Designing a Minibinder for the Ribonuclease P Protein Component: Questions and Answers

The target is the ribonuclease P protein component from Thermodesulfobacteriaceae, possibly one domain of it: MSSLKKEGLSSKERLTLNKDFKRVFKEGKKIWVGRHLLIIYCPNQLGLRRLGLVVSGKIGKAVERNKVKRLLRELFRKNKELFPEGVDLIMIPHPNLKNLSYGELLELVRKNLSSGRNRNLNAEKTFA
The binder is a minibinder of 63 residues, and its starting design is: MFKELKILQDILNSLNDKEYEMFKEIHDRNSDLWIKLGLSAEEQLKLIEGIYEYVIEESKKQQ

The predicted pose of the binder on its target:
Amino acid sequence: MSSLKKEGLSSKERLTLNKDFKRVFKEGKKIWVGRHLLIIYCPNQLGLRRLGLVVSGKIGKAVERNKVKRLLRELFRKNKELFPEGVDLIMIPHPNLKNLSYGELLELVRKNLSSGRNRNLNAEKTFA
Amino acid sequence: MFKELKILQDILNSLNDKEYEMFKEIHDRNSDLWIKLGLSAEEQLKLIEGIYEYVIEESKKQQ
């Protein structure tokens, strides 16, 4: 198997099986990127990152759904270093994601993934 | 596509800003326990739907 190009996304990097989506939902950690995006991820024992998208018809019309899918795939493809190695990721967009430019989305994700990765160093209480 | 995730997406898409923050707080407070207890995806979705119902009820009290 293949070394992957920095920008390329092979079929091996796509999360497609219902059982894999179910496992990530059940066991995964959740990172909230404002109201725009929920990222769920968990280890996969495969040594590569895989991406699954949850883009239902309620997100919008086909053109809008395709725009959202393209933004999320580009985010993943061009910024793999933001995500832990060997994880399956599910991305669940809010319809308002289409209102963000790629650069705005990337900055929000960087801020929220940095916080998630540093959780052990900066644990937060959830008293409310 | 895994149907539980679509239901979760539908729930999140239906919430206004205040409801969303309340949902997120309640969910995050409990979700690590659900994982530790080994709850199935189906059981976790039922709890998520319960949180949604609670959040909607609290939101209605402000109207």
């Amino acid at each position: 198997m293949s070394s992957l190009k920095k920008e390329g996304l092979s079929s091996k990097e796509r999360l497609t099986l219902n059982k894999d989506f179910k496992r990530v939902f059940k066991e995964g950690k959740k990172i909230w990127v404002g109201r725009h995006l929920l990222i769920i991820y968990c280890p996969n024992q495969l040594g590569l990152r895989r991406l699954g998208l949850v883009v239902s018809g309620k997100i919008g019309k086909a053109v809008e759904r395709n725009k959202v899918k393209r933004l999320l795939r580009e985010l993943f493809r061009k910024n793999k270093e933001l995500f832990p190695e060997g994880v399956d990721l599910i991305m669940i967009p809010h319809p308002n994601l289409k209102n963000l430019s790629y650069g705005e989305l990337l900055e929000l994700v960087r801020k929220n993934l940095s916080s998630g990765r540093n959780r052990n160093l900066n644990a937060e209480k959830t008293f409310a | 596509m895994f149907k539980e995730l679509k239901i979760l997406q539908d729930i999140l898409n239906s919430l206004n800003d205040k409801e969303y923050e309340m949902f997120k707080e309640i969910h995050d407070r409990n979700s690590d326990l659900w994982i530790k207890l080994g709850l199935s995806a189906e059981e976790q979705l039922k709890l998520i739907e319960g949180i949604y119902e609670y959040v909607i009820e609290e939101s209605k009290k402000q109207q």

The site brings together several parts of the target. One helix offers N18, F21, K22, F25 and K26. Strands add K30, W32, V54, I90 and I92, and loops add G34, R35 and S56. It is therefore a surface of exposed aromatic and greasy side chains with positive charges around them. The starting binder meets it with three helices and a short leading loop. Its L5, L8 and I48 lie against the target's F25, its L12, Y20 and F23 against W32, and its D17 pairs with the charge of R35.

Every structure and every verdict on binding here comes from computation; nothing was measured in a laboratory. Each variant is compared with the incumbent, the best design so far, which at first is the starting design. A variant predicted to bind better becomes the new incumbent; otherwise its changes are dropped.

1. Problem: Position 12 lies on the binder's first helix. Does L12Q make the binder bind the target better?
Solution: No, it is predicted to bind far worse, and the incumbent stays. The incumbent's L12 rests against the target's W32. Q12 still touches W32 and adds H94, but elsewhere the binder's F2 loses K22 and F25, and its D10 loses K58. A likely reason is polarity: glutamine gains little from lying against a greasy ring.

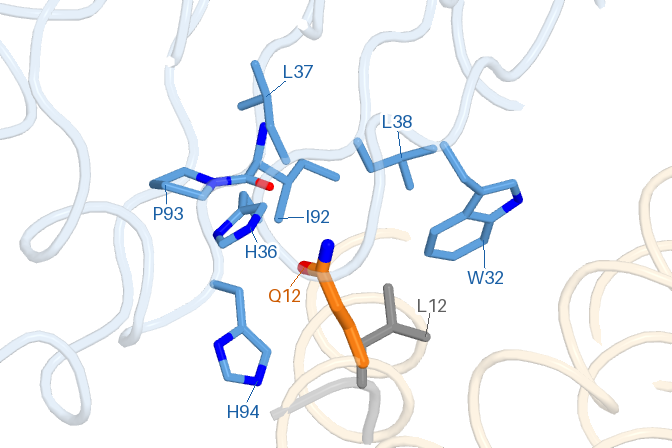
Close-up of L12Q near the target's W32 and H94, with the old side chain in gray, the new one in orange and the target's residues in blue. The close-ups each come from a single predicted structure, whose polar contacts are dashed; the description keeps to bonds found in a majority of the models.

2. Problem: Now the third helix, at position 41. Can you tell me whether the A41D variant makes the binder less sticky toward the target?
Solution: Yes, less sticky, by prediction, so the incumbent stays. The incumbent's A41 sits against the target's K22 and F25. D41 forms a salt bridge with K22 and touches F25 and K26, yet the variant still falls behind. Perhaps this spot suits a small side chain, and the new salt bridge does not repay the cost of a larger, charged one.

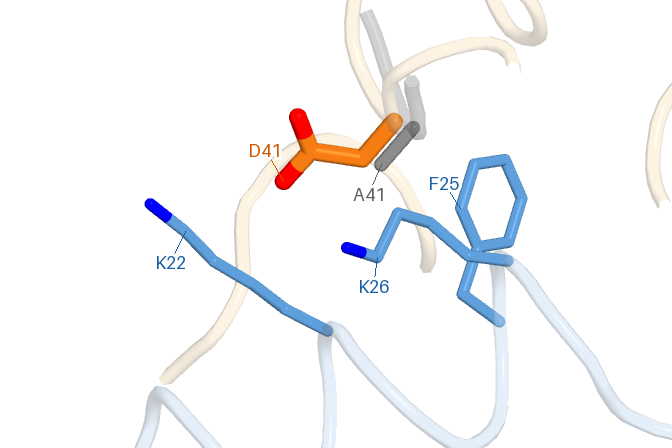
Close-up of A41D beside the target's K22, F25 and K26.

3. Problem: Return to position 12 with a different side chain. Which word fits the L12F variant's binding, stronger or weaker?
Solution: Neither; it is predicted to be about equal, and the incumbent stays. F12 keeps the target's W32 and reaches R35, H36, L37, L38 and H94 as well. Against that, the binder's Q9 loses its hydrogen bonds to the S56 side chain and the P93 backbone. Phenylalanine is as greasy as leucine, which probably explains why it is tolerated where glutamine is not.

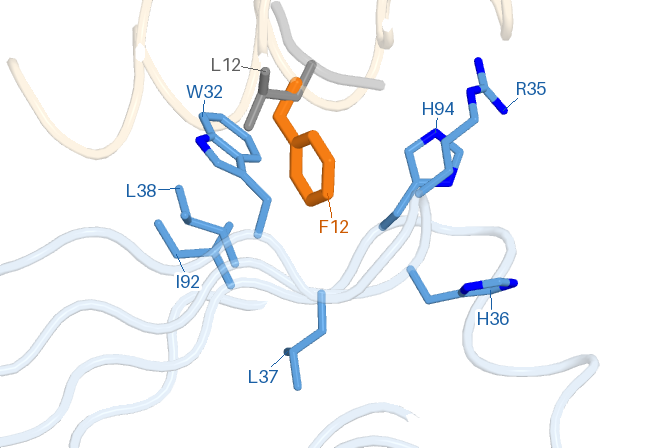
Close-up of L12F among the target's W32, R35, L38 and H94.

4. Problem: Position 41 again, this time with a large ring. Would the A41Y variant hurt the binder's grip on the target?
Solution: Yes, it is predicted to weaken binding by a large margin, and the incumbent stays. Y41 touches the same two target residues as A41 did, K22 and F25. Around it, though, the binder's F2 loses both of those residues and its L5 loses I90. Size is the likely culprit: tyrosine needs far more room than alanine and may push its neighbors aside.

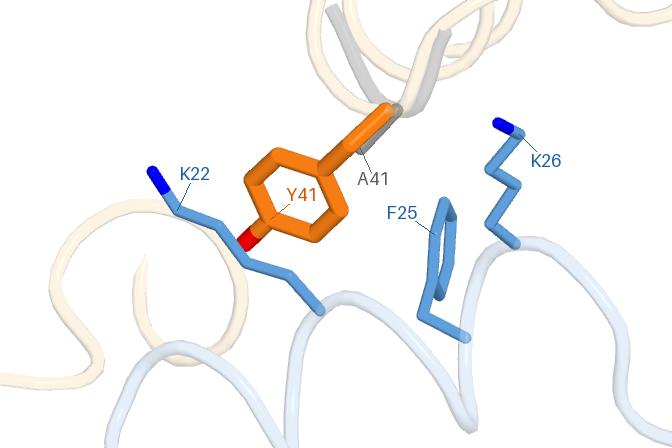
Close-up of A41Y beside the target's K22, F25 and K26.

5. Problem: The first helix also carries an acid at position 10. Does D10N make the binder bind the target better?
Solution: No, binding is predicted to stay about the same, and the incumbent stays. D10 forms a salt bridge with the target's K58. N10 has no charge and only grazes that lysine. The salt bridge seems to add little here, perhaps because water already satisfies both charges.

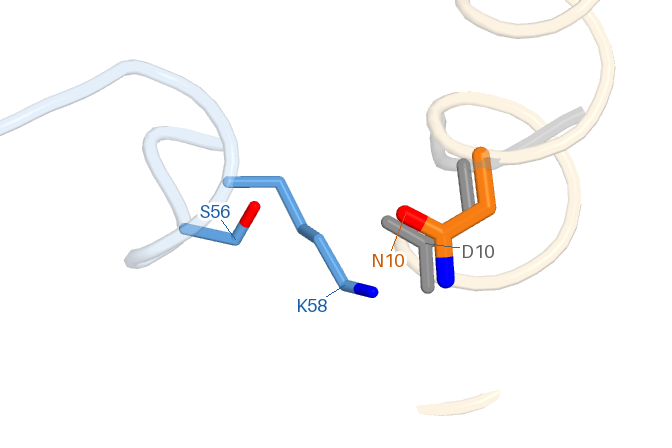
Close-up of D10N near the target's S56 and K58.

6. Problem: Two changes come together, one in the loop after the first helix and one on the second helix. With the L15F + F23H variant, does the binder become less sticky toward the target?
Solution: Yes, far less sticky, by prediction, and the incumbent stays. Residue 15 keeps its backbone hydrogen bond to the target's R35. H23 still lies against W32, as F23 did, but the binder's D28 loses its hydrogen bond to that tryptophan. Histidine is more polar than phenylalanine and may suit W32 less well, though the pair cannot show which change does the harm.

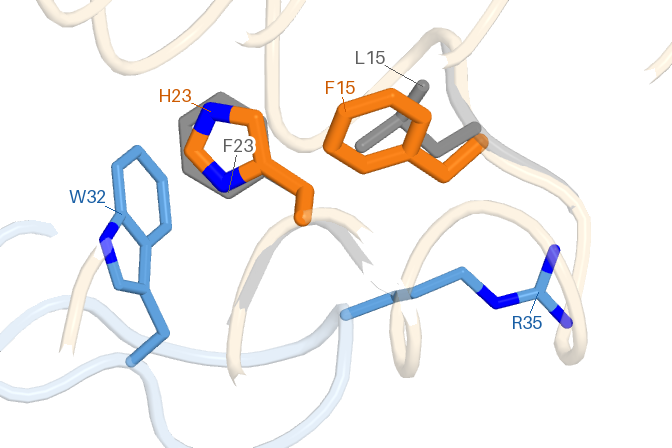
Close-up of L15F + F23H near the target's W32 and R35, with the old binder laid onto the new pose.

7. Problem: Position 45 lies on the third helix, at the rim of the contact. Is the L45R variant's binding stronger or weaker?
Solution: Neither; the prediction is about equal, and the incumbent stays. L45 makes only marginal contact with the target's F25, and R45 does no more. The one contact gained is between the binder's Q44 and F25. A side chain this far out can probably swap grease for charge at little cost.

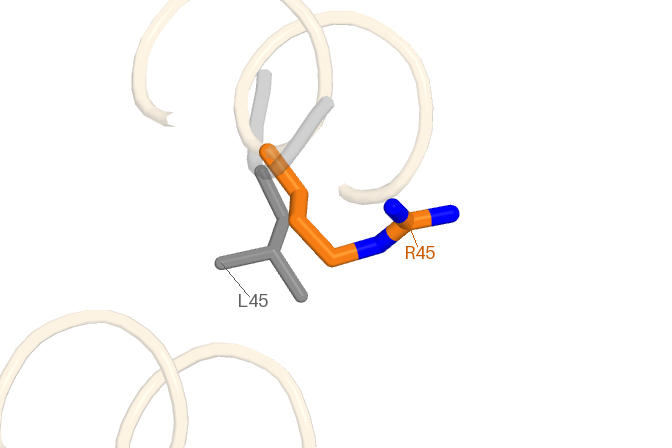
Close-up of L45R, where no target residue is close enough to be drawn.

8. Problem: In the leading loop, position 2 holds a large aromatic. Would the F2I variant hurt the binder's grip on the target?
Solution: No, it is predicted to improve it, and F2I is carried forward into a new incumbent. F2 lies against the target's F21, K22 and F25. I2 keeps F21 and K22, gives up F25 and picks up N18, while the backbone of the binder's M1 gains a hydrogen bond to N18. One inference is that isoleucine stays greasy enough for F21 while taking less room.

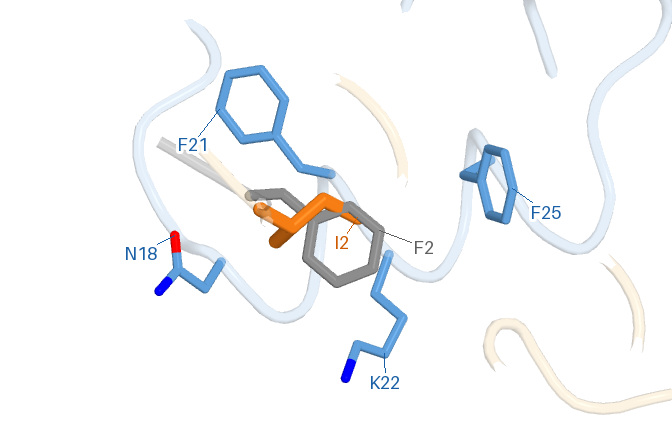
Close-up of F2I near the target's N18, F21, K22 and F25.

9. Problem: Another pair, on the first helix and the loop after it. Does Q9H + N16Q make the binder bind the target better?
Solution: No, it is predicted to bind worse, and the incumbent stays. Q9's side chain hydrogen-bonds to the target's backbone at V54 and P93 and to the side chain of S56. H9 keeps S56 and bonds to its backbone, but loses the bonds at V54 and P93. Residue 16 goes from a marginal touch on R35 to none. The lost bonds may matter, but the two changes are not separated.

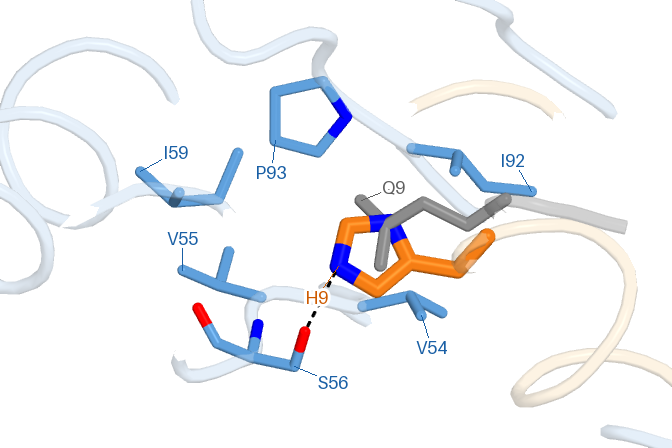
Close-up of Q9H near the target's V54, S56, I92 and P93.

10. Problem: Position 4 opens the first helix. With the E4Y variant, does the binder become less sticky toward the target?
Solution: Yes, less sticky, by prediction, and the incumbent stays. E4 lies against the target's F25, whereas Y4 holds no lasting contact with the target. The binder's M1 moves onto F21, K22 and F25, while its I2 loses N18 and K22. Tyrosine is probably too bulky to settle where glutamate did.

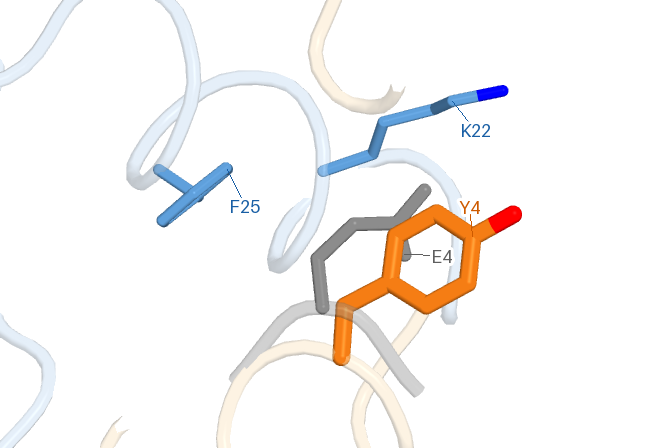
Close-up of E4Y near the target's K22 and F25.

11. Problem: On the second helix, position 24 faces the target's tryptophan. Is the K24N variant's binding stronger or weaker?
Solution: Weaker, and by a large margin, according to the prediction; the incumbent stays. Both K24 and N24 touch the target's W32. Elsewhere the binder's M1 loses its bond to N18, L5 loses I90, and Q9 loses its bond to the P93 backbone. Asparagine is shorter and lacks lysine's long carbon chain, so it probably covers the tryptophan less well.

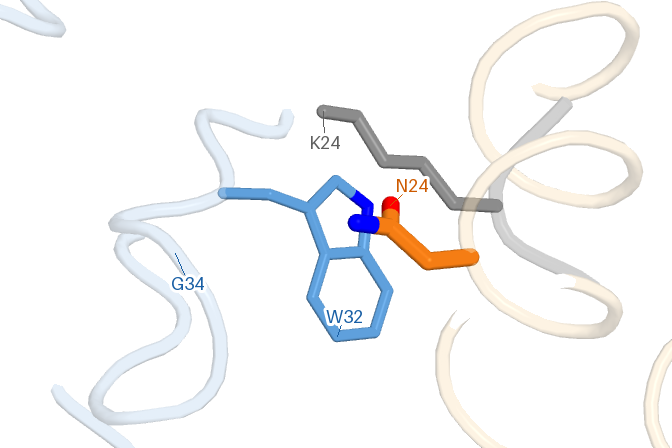
Close-up of K24N near the target's W32 and G34.

12. Problem: Also on the second helix, remove a single hydroxyl. Would the Y20F variant hurt the binder's grip on the target?
Solution: No, binding is predicted to hold steady, and the incumbent stays. Y20 lies against the target's W32 and R35, and its side chain hydrogen-bonds to the backbone of G34. F20 loses that bond but keeps W32 and R35 and now rests on G34 too. The aromatic ring probably matters more here than the hydroxyl.

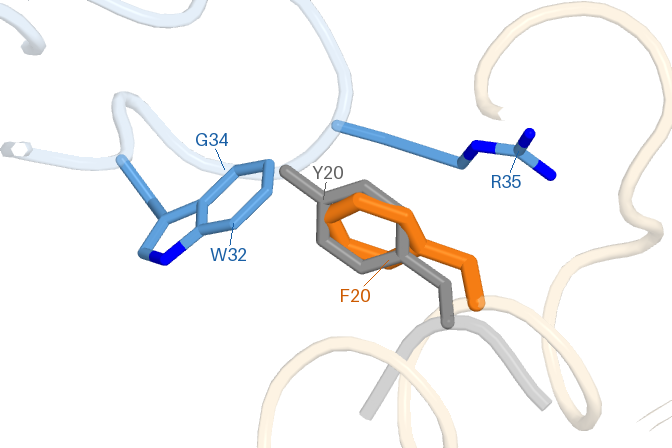
Close-up of Y20F near the target's W32, G34 and R35.

13. Problem: Position 41 once more, now with a positive charge. Does A41K make the binder bind the target better?
Solution: No, it is predicted to bind far worse, and the incumbent stays. K41 still touches the target's K22 and F25, as A41 does, but it brings a positive charge close to that of K22. Repulsion between like charges probably adds to the cost of a longer side chain in this small space.

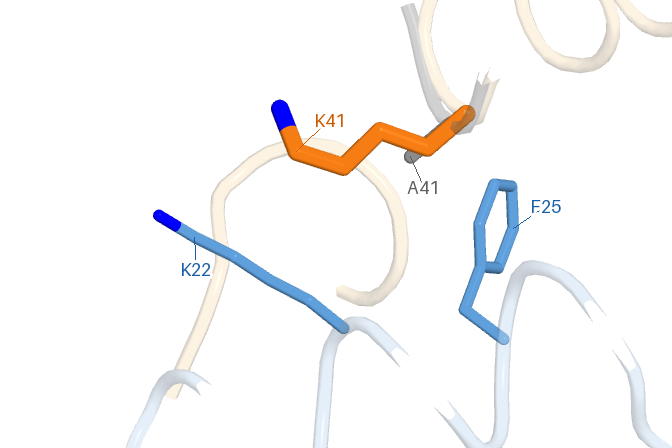
Close-up of A41K beside the target's K22 and F25.

14. Problem: Trim the first residue and reshape the loop after the first helix. With the M1A + L15I variant, does the binder become less sticky toward the target?
Solution: No, equally sticky, by prediction, and the incumbent stays. A1 still rests on the target's V54, though the backbone bond from M1 to N18 is gone. I15 keeps the hydrogen bond to R35, as expected of a bond made by the binder's backbone rather than its side chain.

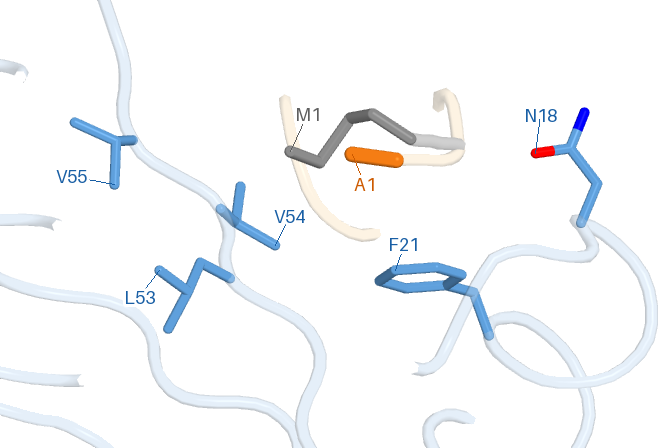
Close-up of M1A near the target's N18, F21 and V54.

15. Problem: Two leucines change, one at the end of the second helix and one on the third. Is the L37K + L45A variant's binding stronger or weaker?
Solution: Stronger, by prediction, and both changes join F2I in a new incumbent. Residue 37 has no lasting target contact before or after, and A45 only grazes the target's F25, as L45 did. Elsewhere the binder's Q9 gains S56 but no longer lies against V54, and M1 loses its bond to N18. These contacts do not explain the gain, and the pair cannot say which change brings it.

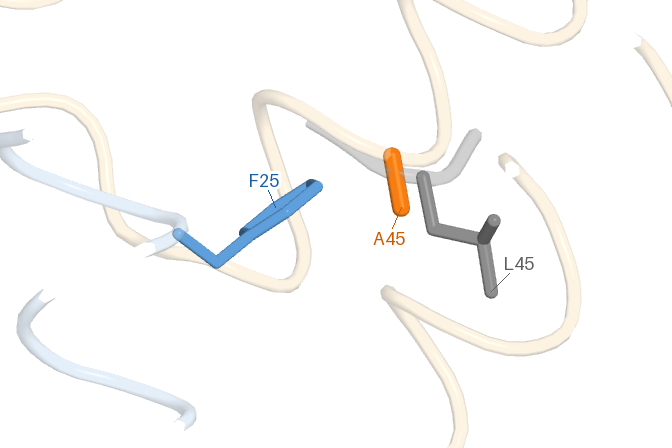
Close-up of L45A near the target's F25.

16. Problem: Two more changes on the third helix. Would the Q44E + G50V variant hurt the binder's grip on the target?
Solution: Yes, it is predicted to weaken binding, and the incumbent stays. Q44's side chain hydrogen-bonds to the target's backbone at K26. E44 still touches K26 but loses that bond, which may account for some of the drop. Residue 50 has no lasting target contact either way, though its share is not isolated.

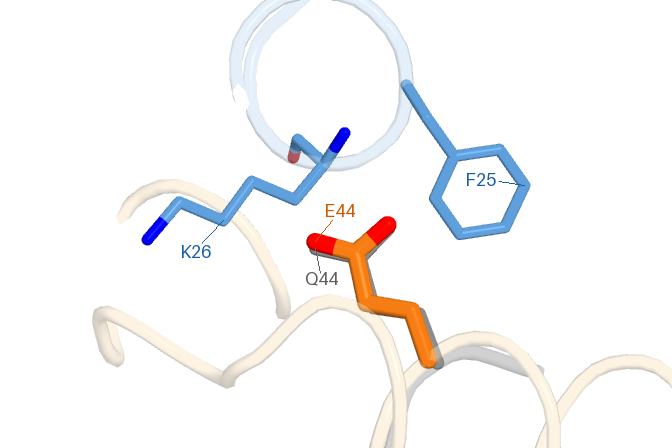
Close-up of Q44E near the target's F25 and K26.

17. Problem: Shorten the acid at position 4 and put a lysine at position 45. Does E4D + A45K make the binder bind the target better?
Solution: No, it is predicted to bind far worse, and the incumbent stays. E4 reaches the target's F25; D4 does not, probably because aspartate is shorter. K45 only grazes F25, as A45 did. The lost contact is a plausible part of the story, but the changes are not tested apart.

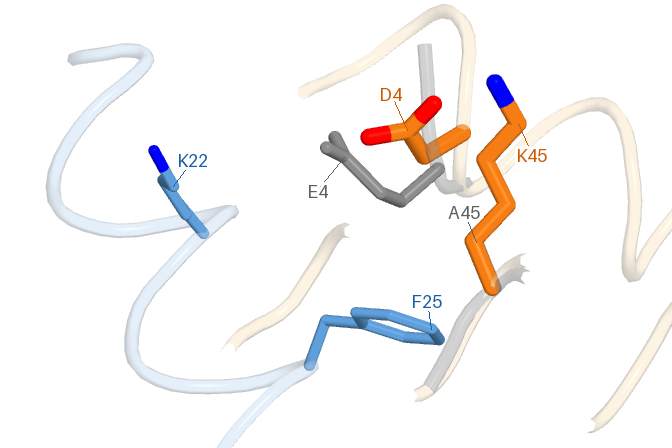
Close-up of E4D + A45K near the target's K22 and F25.

18. Problem: Put an acid on the greasy face of the first helix and reshape a leucine on the third. With the L5E + L47I variant, does the binder become less sticky toward the target?
Solution: Yes, far less sticky, by prediction, and the incumbent stays. L5 lies against the target's F21 and F25. E5 touches both, plus V54 and I90, while I47 newly reaches F127 and A128. More contacts do not help here, perhaps because a charge is poorly placed among greasy side chains. The part played by L47I remains open.

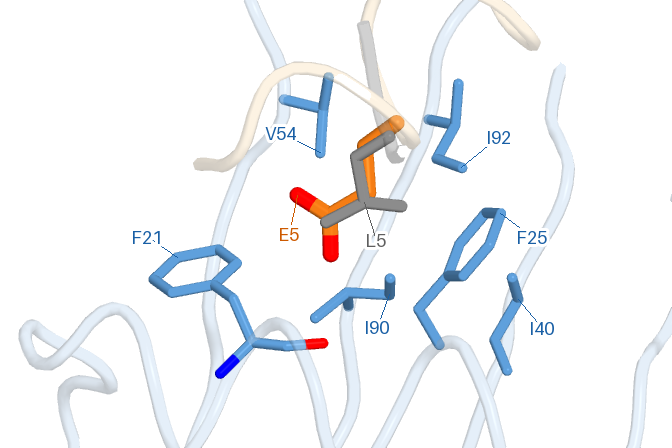
Close-up of L5E near the target's F21, F25, V54 and I90.

19. Problem: One change on the first helix and one on the second. Is the N13V + F23D variant's binding stronger or weaker?
Solution: Weaker, by a large margin, according to the prediction, and the incumbent stays. N13 hydrogen-bonds to the target's S56 and touches K58 and P95, while F23 lies against W32. The model settles on no dependable placement for the variant, so its new contacts cannot be read. Valine's side chain cannot hydrogen-bond and aspartate puts a charge where a ring faced W32; either could contribute.

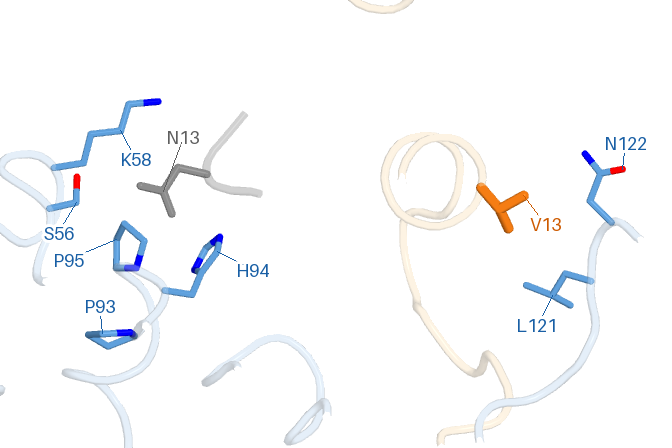
Close-up of N13V near the target's S56, K58 and P95, with the variant laid onto the earlier design's pose.

The last incumbent is the overall best. It carries F2I, L37K and L45A, and is predicted to bind better than the starting design: MIKELKILQDILNSLNDKEYEMFKEIHDRNSDLWIKKGLSAEEQAKLIEGIYEYVIEESKKQQ

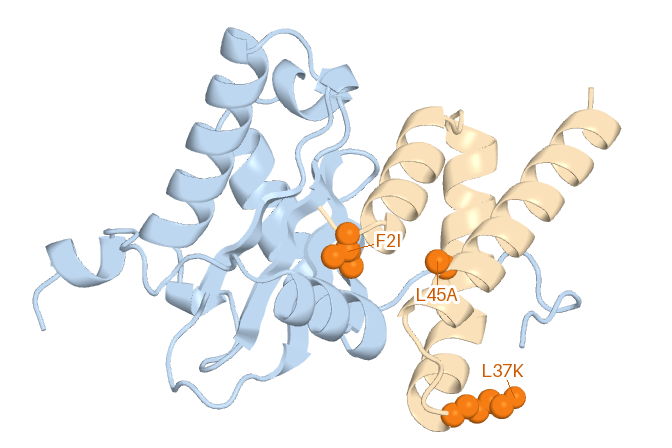
The whole final complex, with the target in pale blue, the binder in pale orange and the side chains that differ from the start as orange spheres.

What, then, does this target want from a binder? Around its W32, the predictions favor greasy or aromatic cover. Position 12 accepts leucine or phenylalanine but not glutamine, and position 20 needs its ring more than its hydroxyl. Lysine is favored over asparagine at position 24. Phenylalanine looks valuable at position 23, though both variants that replaced it carried a second change.

Around the target's F21, K22 and F25, fit seems to count for more than the number of contacts. Position 41 favors small alanine: aspartate, tyrosine and lysine all do worse there, even when a salt bridge forms. Isoleucine is favored over phenylalanine at position 2, and glutamate over tyrosine at position 4. Leucine at position 5 is probably worth keeping, but its test was paired.

Glutamine at positions 9 and 44, and asparagine at 13, offer side-chain hydrogen bonds that look worth keeping, again on paired evidence. Some places are more forgiving. Losing the charge at position 10 costs little, and position 45 accepts arginine in the starting design. Overall, the predictions advise against polar groups facing W32, and against bulk or added charge at position 41.